The target was citrate lyase ACP from Bacillota.

Target sequence: MIGTAGKENKQDCLVRVEIKKEGGIEVSLKSSVGKLFGNQMKRAAAEAADELEVMHAYIEIIDDGSFDYAIKARTKTAIKRAGRGQN

Starting nanobody (both chains numbered sequentially): QVQLVETGGGLVQAGGSLRLSCAASGNIFGIKVMGWFRQAPGKQRELVAAILSSGRIYYADSVKGRFTISRDNTKGSVYLQMNSLKPEDTAVYYCAAEQTSRSGDNYLYWGRGTQVTVSS

In silico complex, binder last:
Amino acid sequence: MIGTAGKENKQDCLVRVEIKKEGGIEVSLKSSVGKLFGNQMKRAAAEAADELEVMHAYIEIIDDGSFDYAIKARTKTAIKRAGRGQN
Amino acid sequence: QVQLVETGGGLVQAGGSLRLSCAASGNIFGIKVMGWFRQAPGKQRELVAAILSSGRIYYADSVKGRFTISRDNTKGSVYLQMNSLKPEDTAVYYCAAEQTSRSGDNYLYWGRGTQVTVSS
Repeated sequence: MIGTAGKENKQDCLVRVEIKKEGGIEVSLKSSVGKLFGNQMKRAAAEAADELEVMHAYIEIIDDGSFDYAIKARTKTAIKRAGRGQN
Repeated sequence: QVQLVETGGGLVQAGGSLRLSCAASGNIFGIKVMGWFRQAPGKQRELVAAILSSGRIYYADSVKGRFTISRDNTKGSVYLQMNSLKPEDTAVYYCAAEQTSRSGDNYLYWGRGTQVTVSS
């Protein structure tokens, strides 16, 4: 199941979540501020999955300076959409 | 390449103020964020404040309300006004910048650092 949230530009982030049966949480990040803030952003995405009790997912993030609050919110929305089969 | 030079450090009494400046030179097109990190003896380098090209600003909790970051977009310079300084603010302060090149690669630059010492 795949869910998406957000936009990849204009100081936003685009988050795509694929729910998996195994493999744990994997986060892939491309960000205009990724070298300074990348670990913080990846942690925010993993926290979103943990709070929604998702054990296995691939989380792909394309970020244009949205920072950790948007990352967490968009990841939660994408997870919820993936679980409901929304396009 | 981008070069970063910090100025404005020094010795100040607790409760005092300092203003740090960071000048960026070279090919400064594509800088997406500039900010300040600090490192006290025996501690890891920590983020203090950053300003993104969008104007969004970040502060560490330990400095909120006391420190102010600002930017001169025409010169590529970043400033840190540090008020109500405490001995625990004593550290070497480093300017950092992250740049996205026209080819899409990201580069991280650090200045040499400027010492800030706050005496009680």

All structures and binding effects described here were computed rather than measured.

The first candidate, bearing Leu52Arg, Thr100Tyr and Asn106Thr, was predicted to underperform the starting design. Leu52 in CDR2 had rested against the target's Gly65. In CDR3, Thr100 had grazed target Ser32, while Asn106 had hydrogen-bonded to the backbone of target Ser31 and touched Lys35. No reliable complex emerged, so the mutations could not be judged separately, and the starting design remained the template.

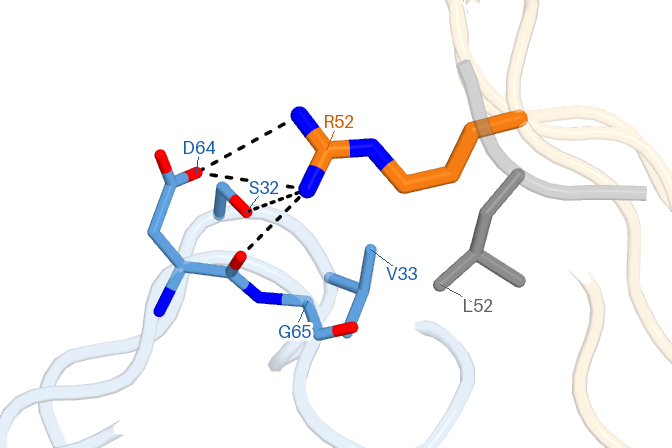
Leu52Arg near target Ser32, Val33, Asp64 and Gly65, with the old side chain gray, the new one orange and the target's residues blue. Throughout, dashed lines are the polar contacts of just the one model drawn; the text goes by what most predictions agree on, which may be fewer bonds.

When Tyr58His, Glu98Asp and Thr100Ile were set against the template, predicted binding was inferior. Tyr58 in CDR2 had leaned on the target's Phe67, and Glu98 in CDR3 had hydrogen-bonded to the target backbone at Gly34, Lys35 and Leu36. Aspartate keeps the charge but is a carbon shorter, so it may have fallen short, although the placement was too uncertain to tell.

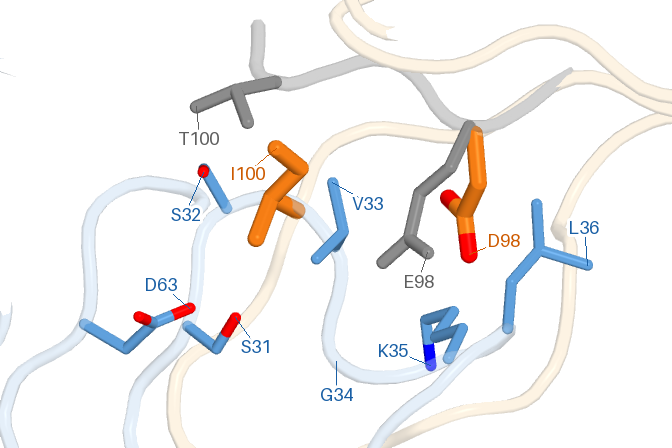
Glu98Asp and Thr100Ile overlaid on the earlier pose, near target Ser31 to Leu36.

Next came Tyr107Trp with Leu108His, both in CDR3, and the computed verdict was a loss. Tyr107 had only brushed the target's Lys35, whereas Leu108 had sat against Lys35 and Leu36. The new arrangement was unresolved, but a polar histidine plausibly made a poorer neighbour for those aliphatic chains.

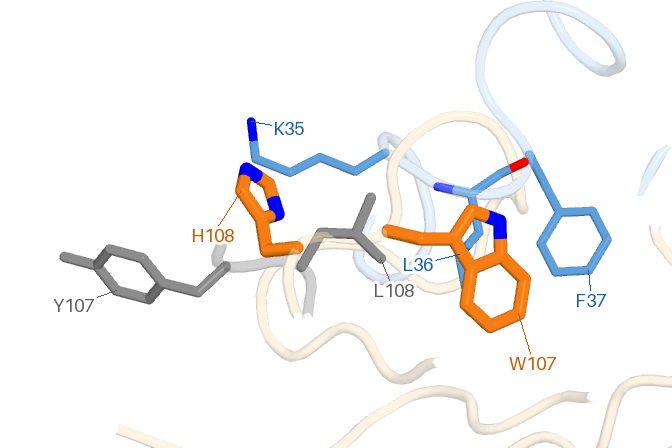
Leu108His and Tyr107Trp overlaid on the earlier pose, near target Lys35, Leu36 and Phe37.

With Ala96Trp and Asn106Tyr in CDR3, predicted recognition of the target was poorer. Ala96 had lain just within reach of the target's Leu36, and Asn106 had supplied the bond to target Ser31. Either large ring could have crowded the interface, though there was no dependable structure to check.

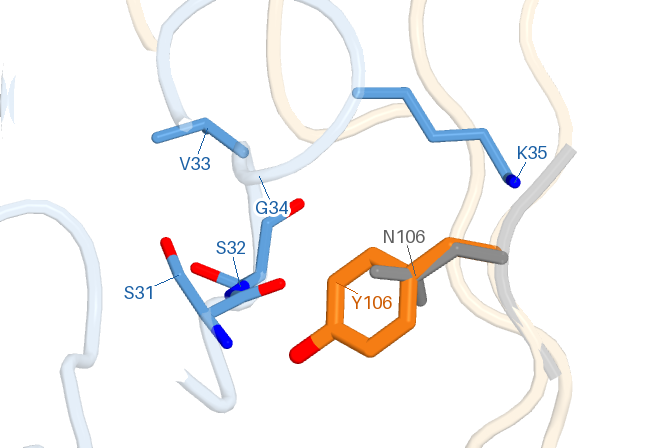
Asn106Tyr overlaid on the earlier pose, near target Ser31 to Lys35.

Under Tyr58Leu alone, the interaction was expected to be favoured. Tyrosine had contacted the target's Phe67, while leucine reached both Phe37 and Phe67. A branched aliphatic side chain apparently fitted these rings better, enough to outweigh the binder's Glu98 losing its nonpolar contact with target Leu36. This candidate became the template.

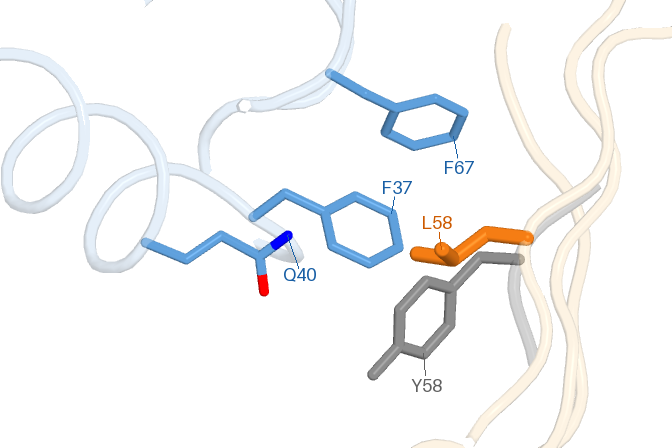
Tyr58Leu near target Phe37, Gln40 and Phe67.

The binder bearing Glu98Gln and Leu108Asp was predicted to underperform the new template by a wide margin. Glutamine removed the charge from the group bonded to the target's Gly34 to Leu36 backbone, while aspartate put a charge where Leu108 had covered target Lys35 and Leu36. Either could have hurt, and the chains could not be placed together with any certainty.

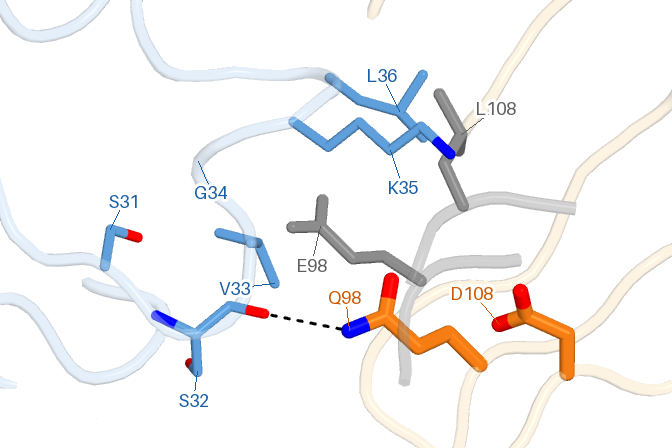
Glu98Gln and Leu108Asp near target Ser31 to Leu36.

Compared with the template, the Val33Tyr, Leu52Glu and Ala96Gly candidate had far inferior modelled binding. In the template, CDR1's Val33 met the target's Val33 and Phe37, Leu52 met Gly65 and Phe67, and Ala96 met Leu36. These largely nonpolar contacts were subjected to extra bulk, a charge and the loss of a methyl group, respectively, and no trustworthy complex resulted.

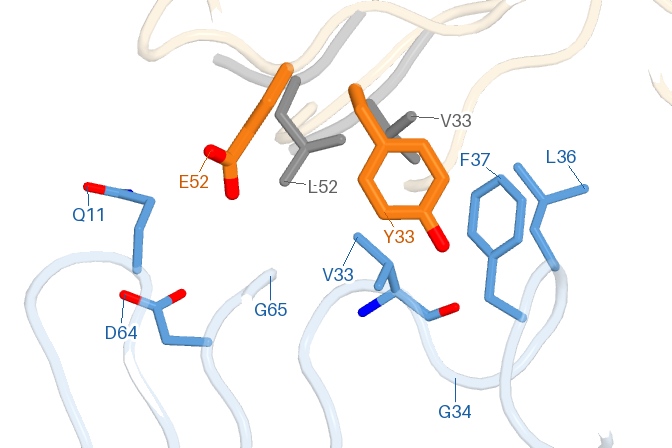
Val33Tyr and Leu52Glu overlaid on the earlier pose, near target Val33, Phe37, Asp64 and Gly65.

For Ile57Thr, Leu58Tyr and Glu98Asp, the computed verdict was a heavy loss. Ile57 in CDR2 had made no consistent contact with the target. The other mutations undid the helpful leucine and shortened the backbone-binding glutamate, making them the likelier culprits, though the binding mode was left undefined.

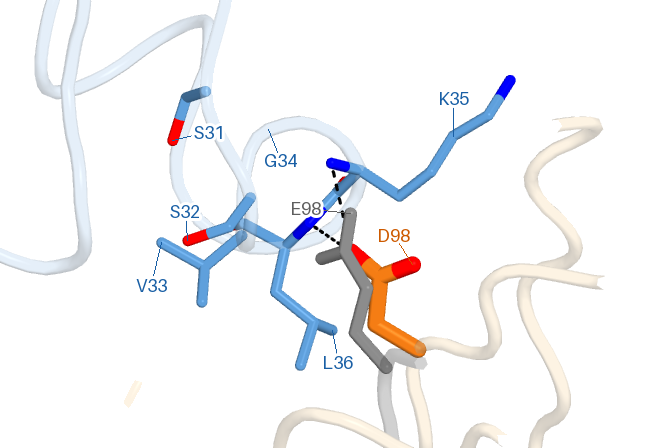
Glu98Asp near target Ser31 to Leu36.

With Glu98Leu as the only mutation, predicted recognition was much poorer. Glu98 had touched the target's Val33 and Lys35 and bonded to the backbone of Gly34, Lys35 and Leu36, at the start of a helix. Helix starts expose NH groups that suit a carboxylate, and leucine cannot accept their hydrogen bonds. No credible complex remained, suggesting that this glutamate served as an anchor.

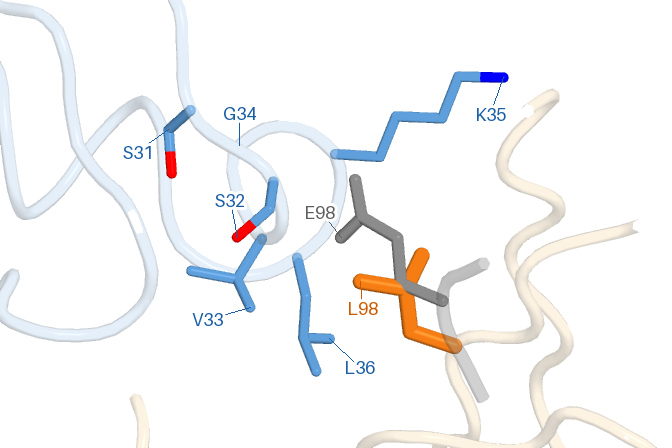
Glu98Leu near target Ser31 to Leu36.

Under Leu58Phe, the interaction was expected to be disfavoured. Phenylalanine kept the contact with the target's Phe67 but lost Phe37, while the binder's Glu98 regained target Leu36. This mirrored the original tyrosine, so the drawback at position 58 seemed to be the ring's shape or size rather than the hydroxyl. Leucine stayed.

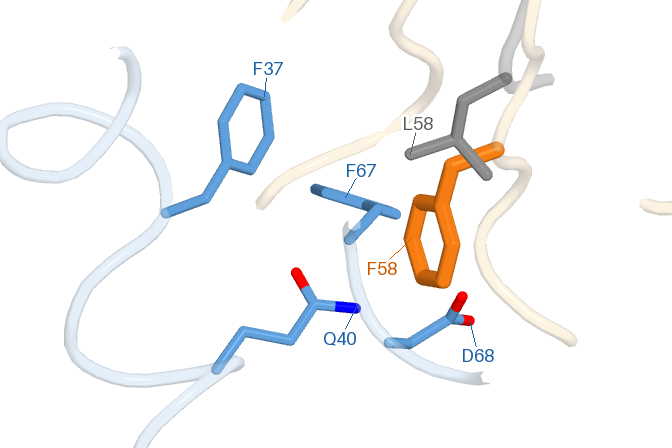
Leu58Phe near target Phe37, Gln40, Phe67 and Asp68.

The binder bearing Leu52Asp, Arg56Asp and Thr100Ser was predicted to fall far behind the template. Leu52 and its CDR2 neighbour Arg56 had both lain against the target's Phe67, with Arg56 also hydrogen-bonding to Tyr69. Carboxylates may have been unwelcome beside that ring and a loop carrying the target's Asp64, but the model gave no firm placement to test the idea.

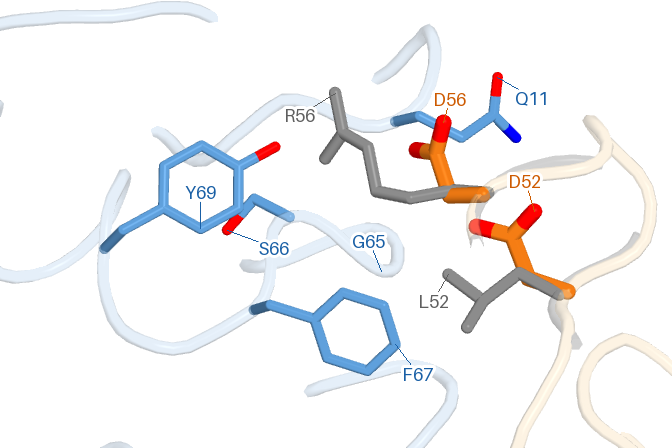
Arg56Asp and Leu52Asp overlaid on the earlier pose, near target Gln11, Gly65, Phe67 and Tyr69.

When Lys32Ser, Leu52Ala and Leu108Asp were compared with the template, computed binding was far inferior. Lys32 in CDR1 had touched the target's Ser32, Leu52 had covered Gly65 and Phe67, and Leu108 had covered Lys35 and Leu36. Trimming side chains and adding a charge probably weakened contacts across all the CDRs, and the complex was too uncertain to apportion blame.

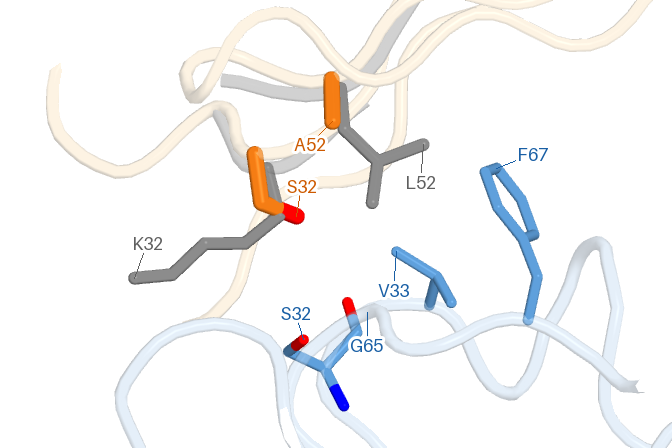
Leu52Ala and Lys32Ser overlaid on the earlier pose, near target Ser32, Val33, Gly65 and Phe67.

Leu52Trp, Leu58Tyr and Asn106Leu were evaluated together, and the predicted verdict was a large loss. Tryptophan added bulk beside the target's Gly65 and Phe67, tyrosine restored a less favoured residue, and leucine lacked the amide with which Asn106 could bond to target Ser31. Without a settled structure, their contributions stayed unknown.

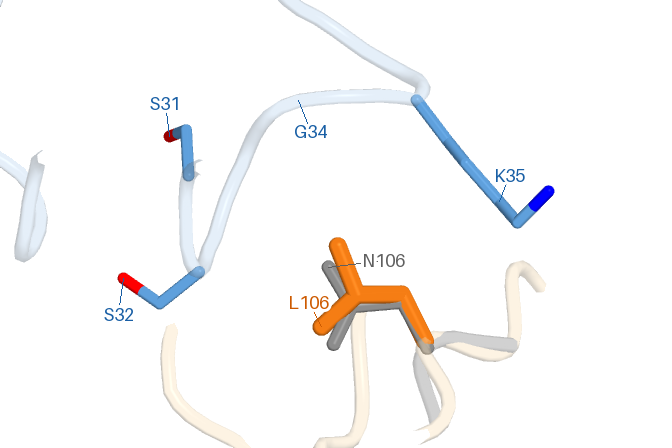
Asn106Leu overlaid on the earlier pose, near target Ser31, Ser32, Gly34 and Lys35.

With Leu52Asn, Arg56Asn and Ile57Gln, predicted recognition was much better. Asn52 kept the contact with the target's Phe67, reached Gln11 and hydrogen-bonded to the backbone of Gly65, which leucine had merely touched. Asn56 stayed against Phe67 but gave up arginine's bond to target Tyr69. Position 57, previously without a steady contact, now bonded to Tyr69 through its own backbone.

Elsewhere, the binder's Lys32 gained a salt bridge to target Asp64, and its Val33 and Ala50 both reached Phe67. Neutral amides may have let CDR2 settle more closely against the target's loop, although no single mutation could be credited. All three went into the new template.

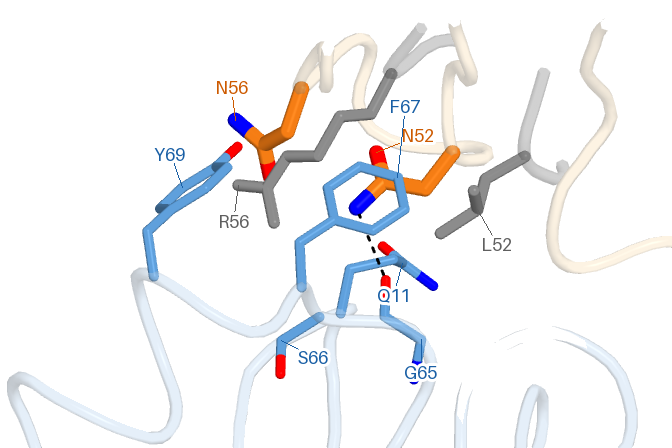
Leu52Asn and Arg56Asn near target Gln11, Gly65, Ser66, Phe67 and Tyr69.

Under Thr100Lys, the interaction was expected to be strongly disfavoured. Lysine made fuller contact with the target's Ser32 than threonine had, and the binder's Glu98 picked up target Leu36. These added contacts did not explain the drop, and the template was kept.

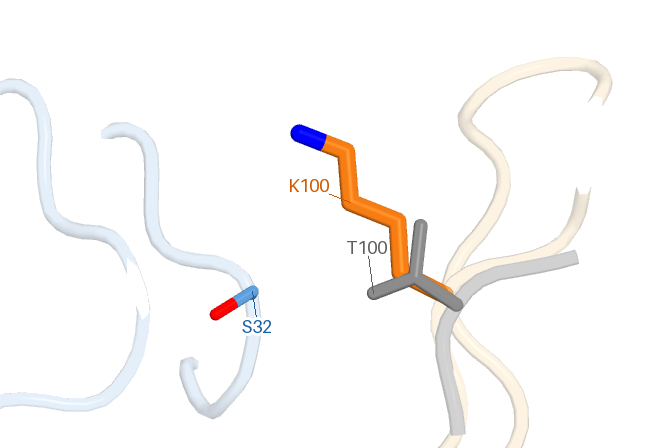
Thr100Lys near target Ser32.

The binder bearing Leu58Pro and Glu98Arg was predicted to underperform the template badly. Leu58 had by then been contacting the target's Phe37, Phe67 and Tyr69, a span that proline was unlikely to cover. Arginine put a positive hydrogen-bond donor where the target's helix start appeared to need an acceptor. No convincing binding mode was found.

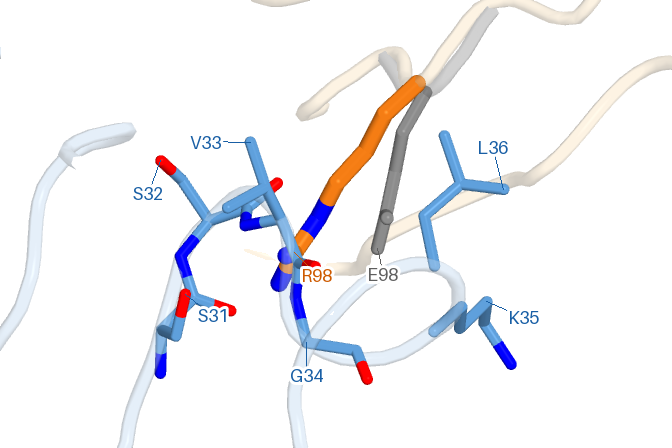
Glu98Arg overlaid on the earlier pose, near target Ser31 to Leu36.

Set against the template, the Asn52Leu, Leu58Ser and Asn106Tyr candidate showed far inferior modelled binding. It removed the asparagines that had bonded to the target backbone at Gly65 and Ser31, and left only a small polar residue facing the target's aromatic cluster. Any of these could have mattered, as the complex was again poorly defined.

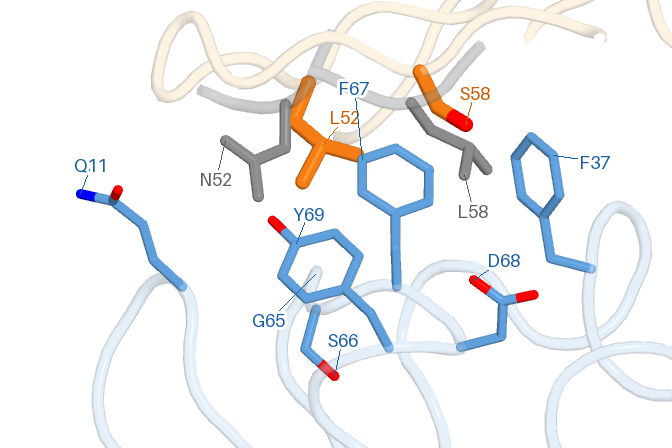
Asn52Leu and Leu58Ser near target Gln11, Phe37 and Gly65 to Tyr69.

For Ser53Val with Thr100Lys, the computed verdict was a gain. In CDR2, Ser53 had hydrogen-bonded to the target's Gln11, and valine replaced that bond with a nonpolar contact. Lys100 again lay against target Ser32, and Glu98 again reached target Leu36. Since Thr100Lys alone had fared so poorly, Val53 made the difference in this background, though its modest contact hardly explained the swing. Valine was never tried without the lysine, and both were kept.

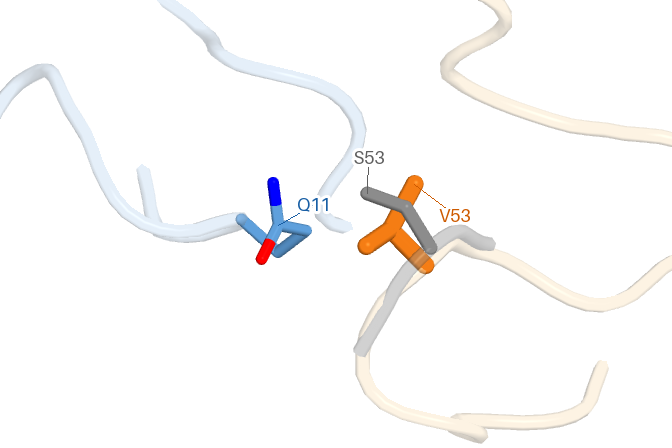
Ser53Val near target Gln11.

That candidate was the best overall, with a confidently modelled interface and predicted binding far better than the starting design's. It carried Leu52Asn, Ser53Val, Arg56Asn, Ile57Gln, Tyr58Leu and Thr100Lys.

Final sequence: QVQLVETGGGLVQAGGSLRLSCAASGNIFGIKVMGWFRQAPGKQRELVAAINVSGNQLYADSVKGRFTISRDNTKGSVYLQMNSLKPEDTAVYYCAAEQKSRSGDNYLYWGRGTQVTVSS

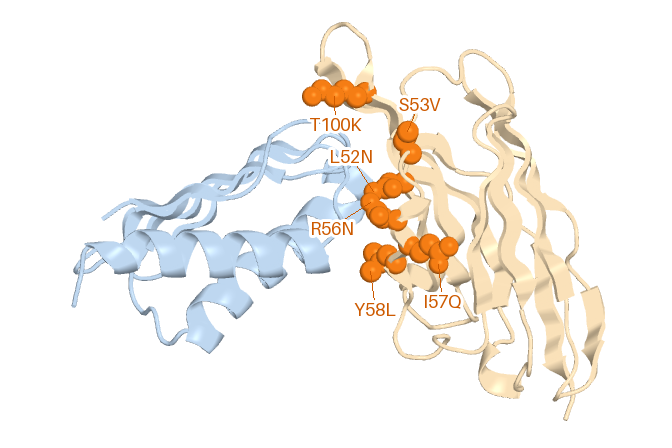
The whole final complex, with the target pale blue, the binder pale orange and side chains that differ from the start as orange spheres.

Taken together, the predictions favoured a binder that paired hydrogen bonds to the target's backbone with compact hydrophobic contacts. At the helix beginning with target Gly34, they favoured glutamate at binder position 98. Leucine there was very costly by itself, and every candidate with aspartate, glutamine or arginine also lost, albeit alongside other mutations.

Against the target's Phe37, Phe67 and Tyr69, they preferred leucine at binder position 58 to either tyrosine or phenylalanine. The binder's Val33, Phe37, Leu47 and Ala50 completed the nonpolar surface around the target's phenylalanines, while Ala96, Leu108 and Trp110 covered target Leu36.

Around that core, the favoured design used neutral amides: Asn52 at the backbone of target Gly65, Asn56 beside Phe67, and Asn106 at the backbone of Ser31 and Ser32. The binder's Gln57 bonded through its backbone to target Tyr69, Lys32 paired with target Asp64, and Val53 and Ser54 met target Gln11.

On the weaker evidence of combined mutations, the predictions argued against charged or bulky residues at binder position 52, polar ones at 108, and replacing Asn106. Lysine at 100 was favoured only in the company of Val53, so it was not a mutation to carry over by itself.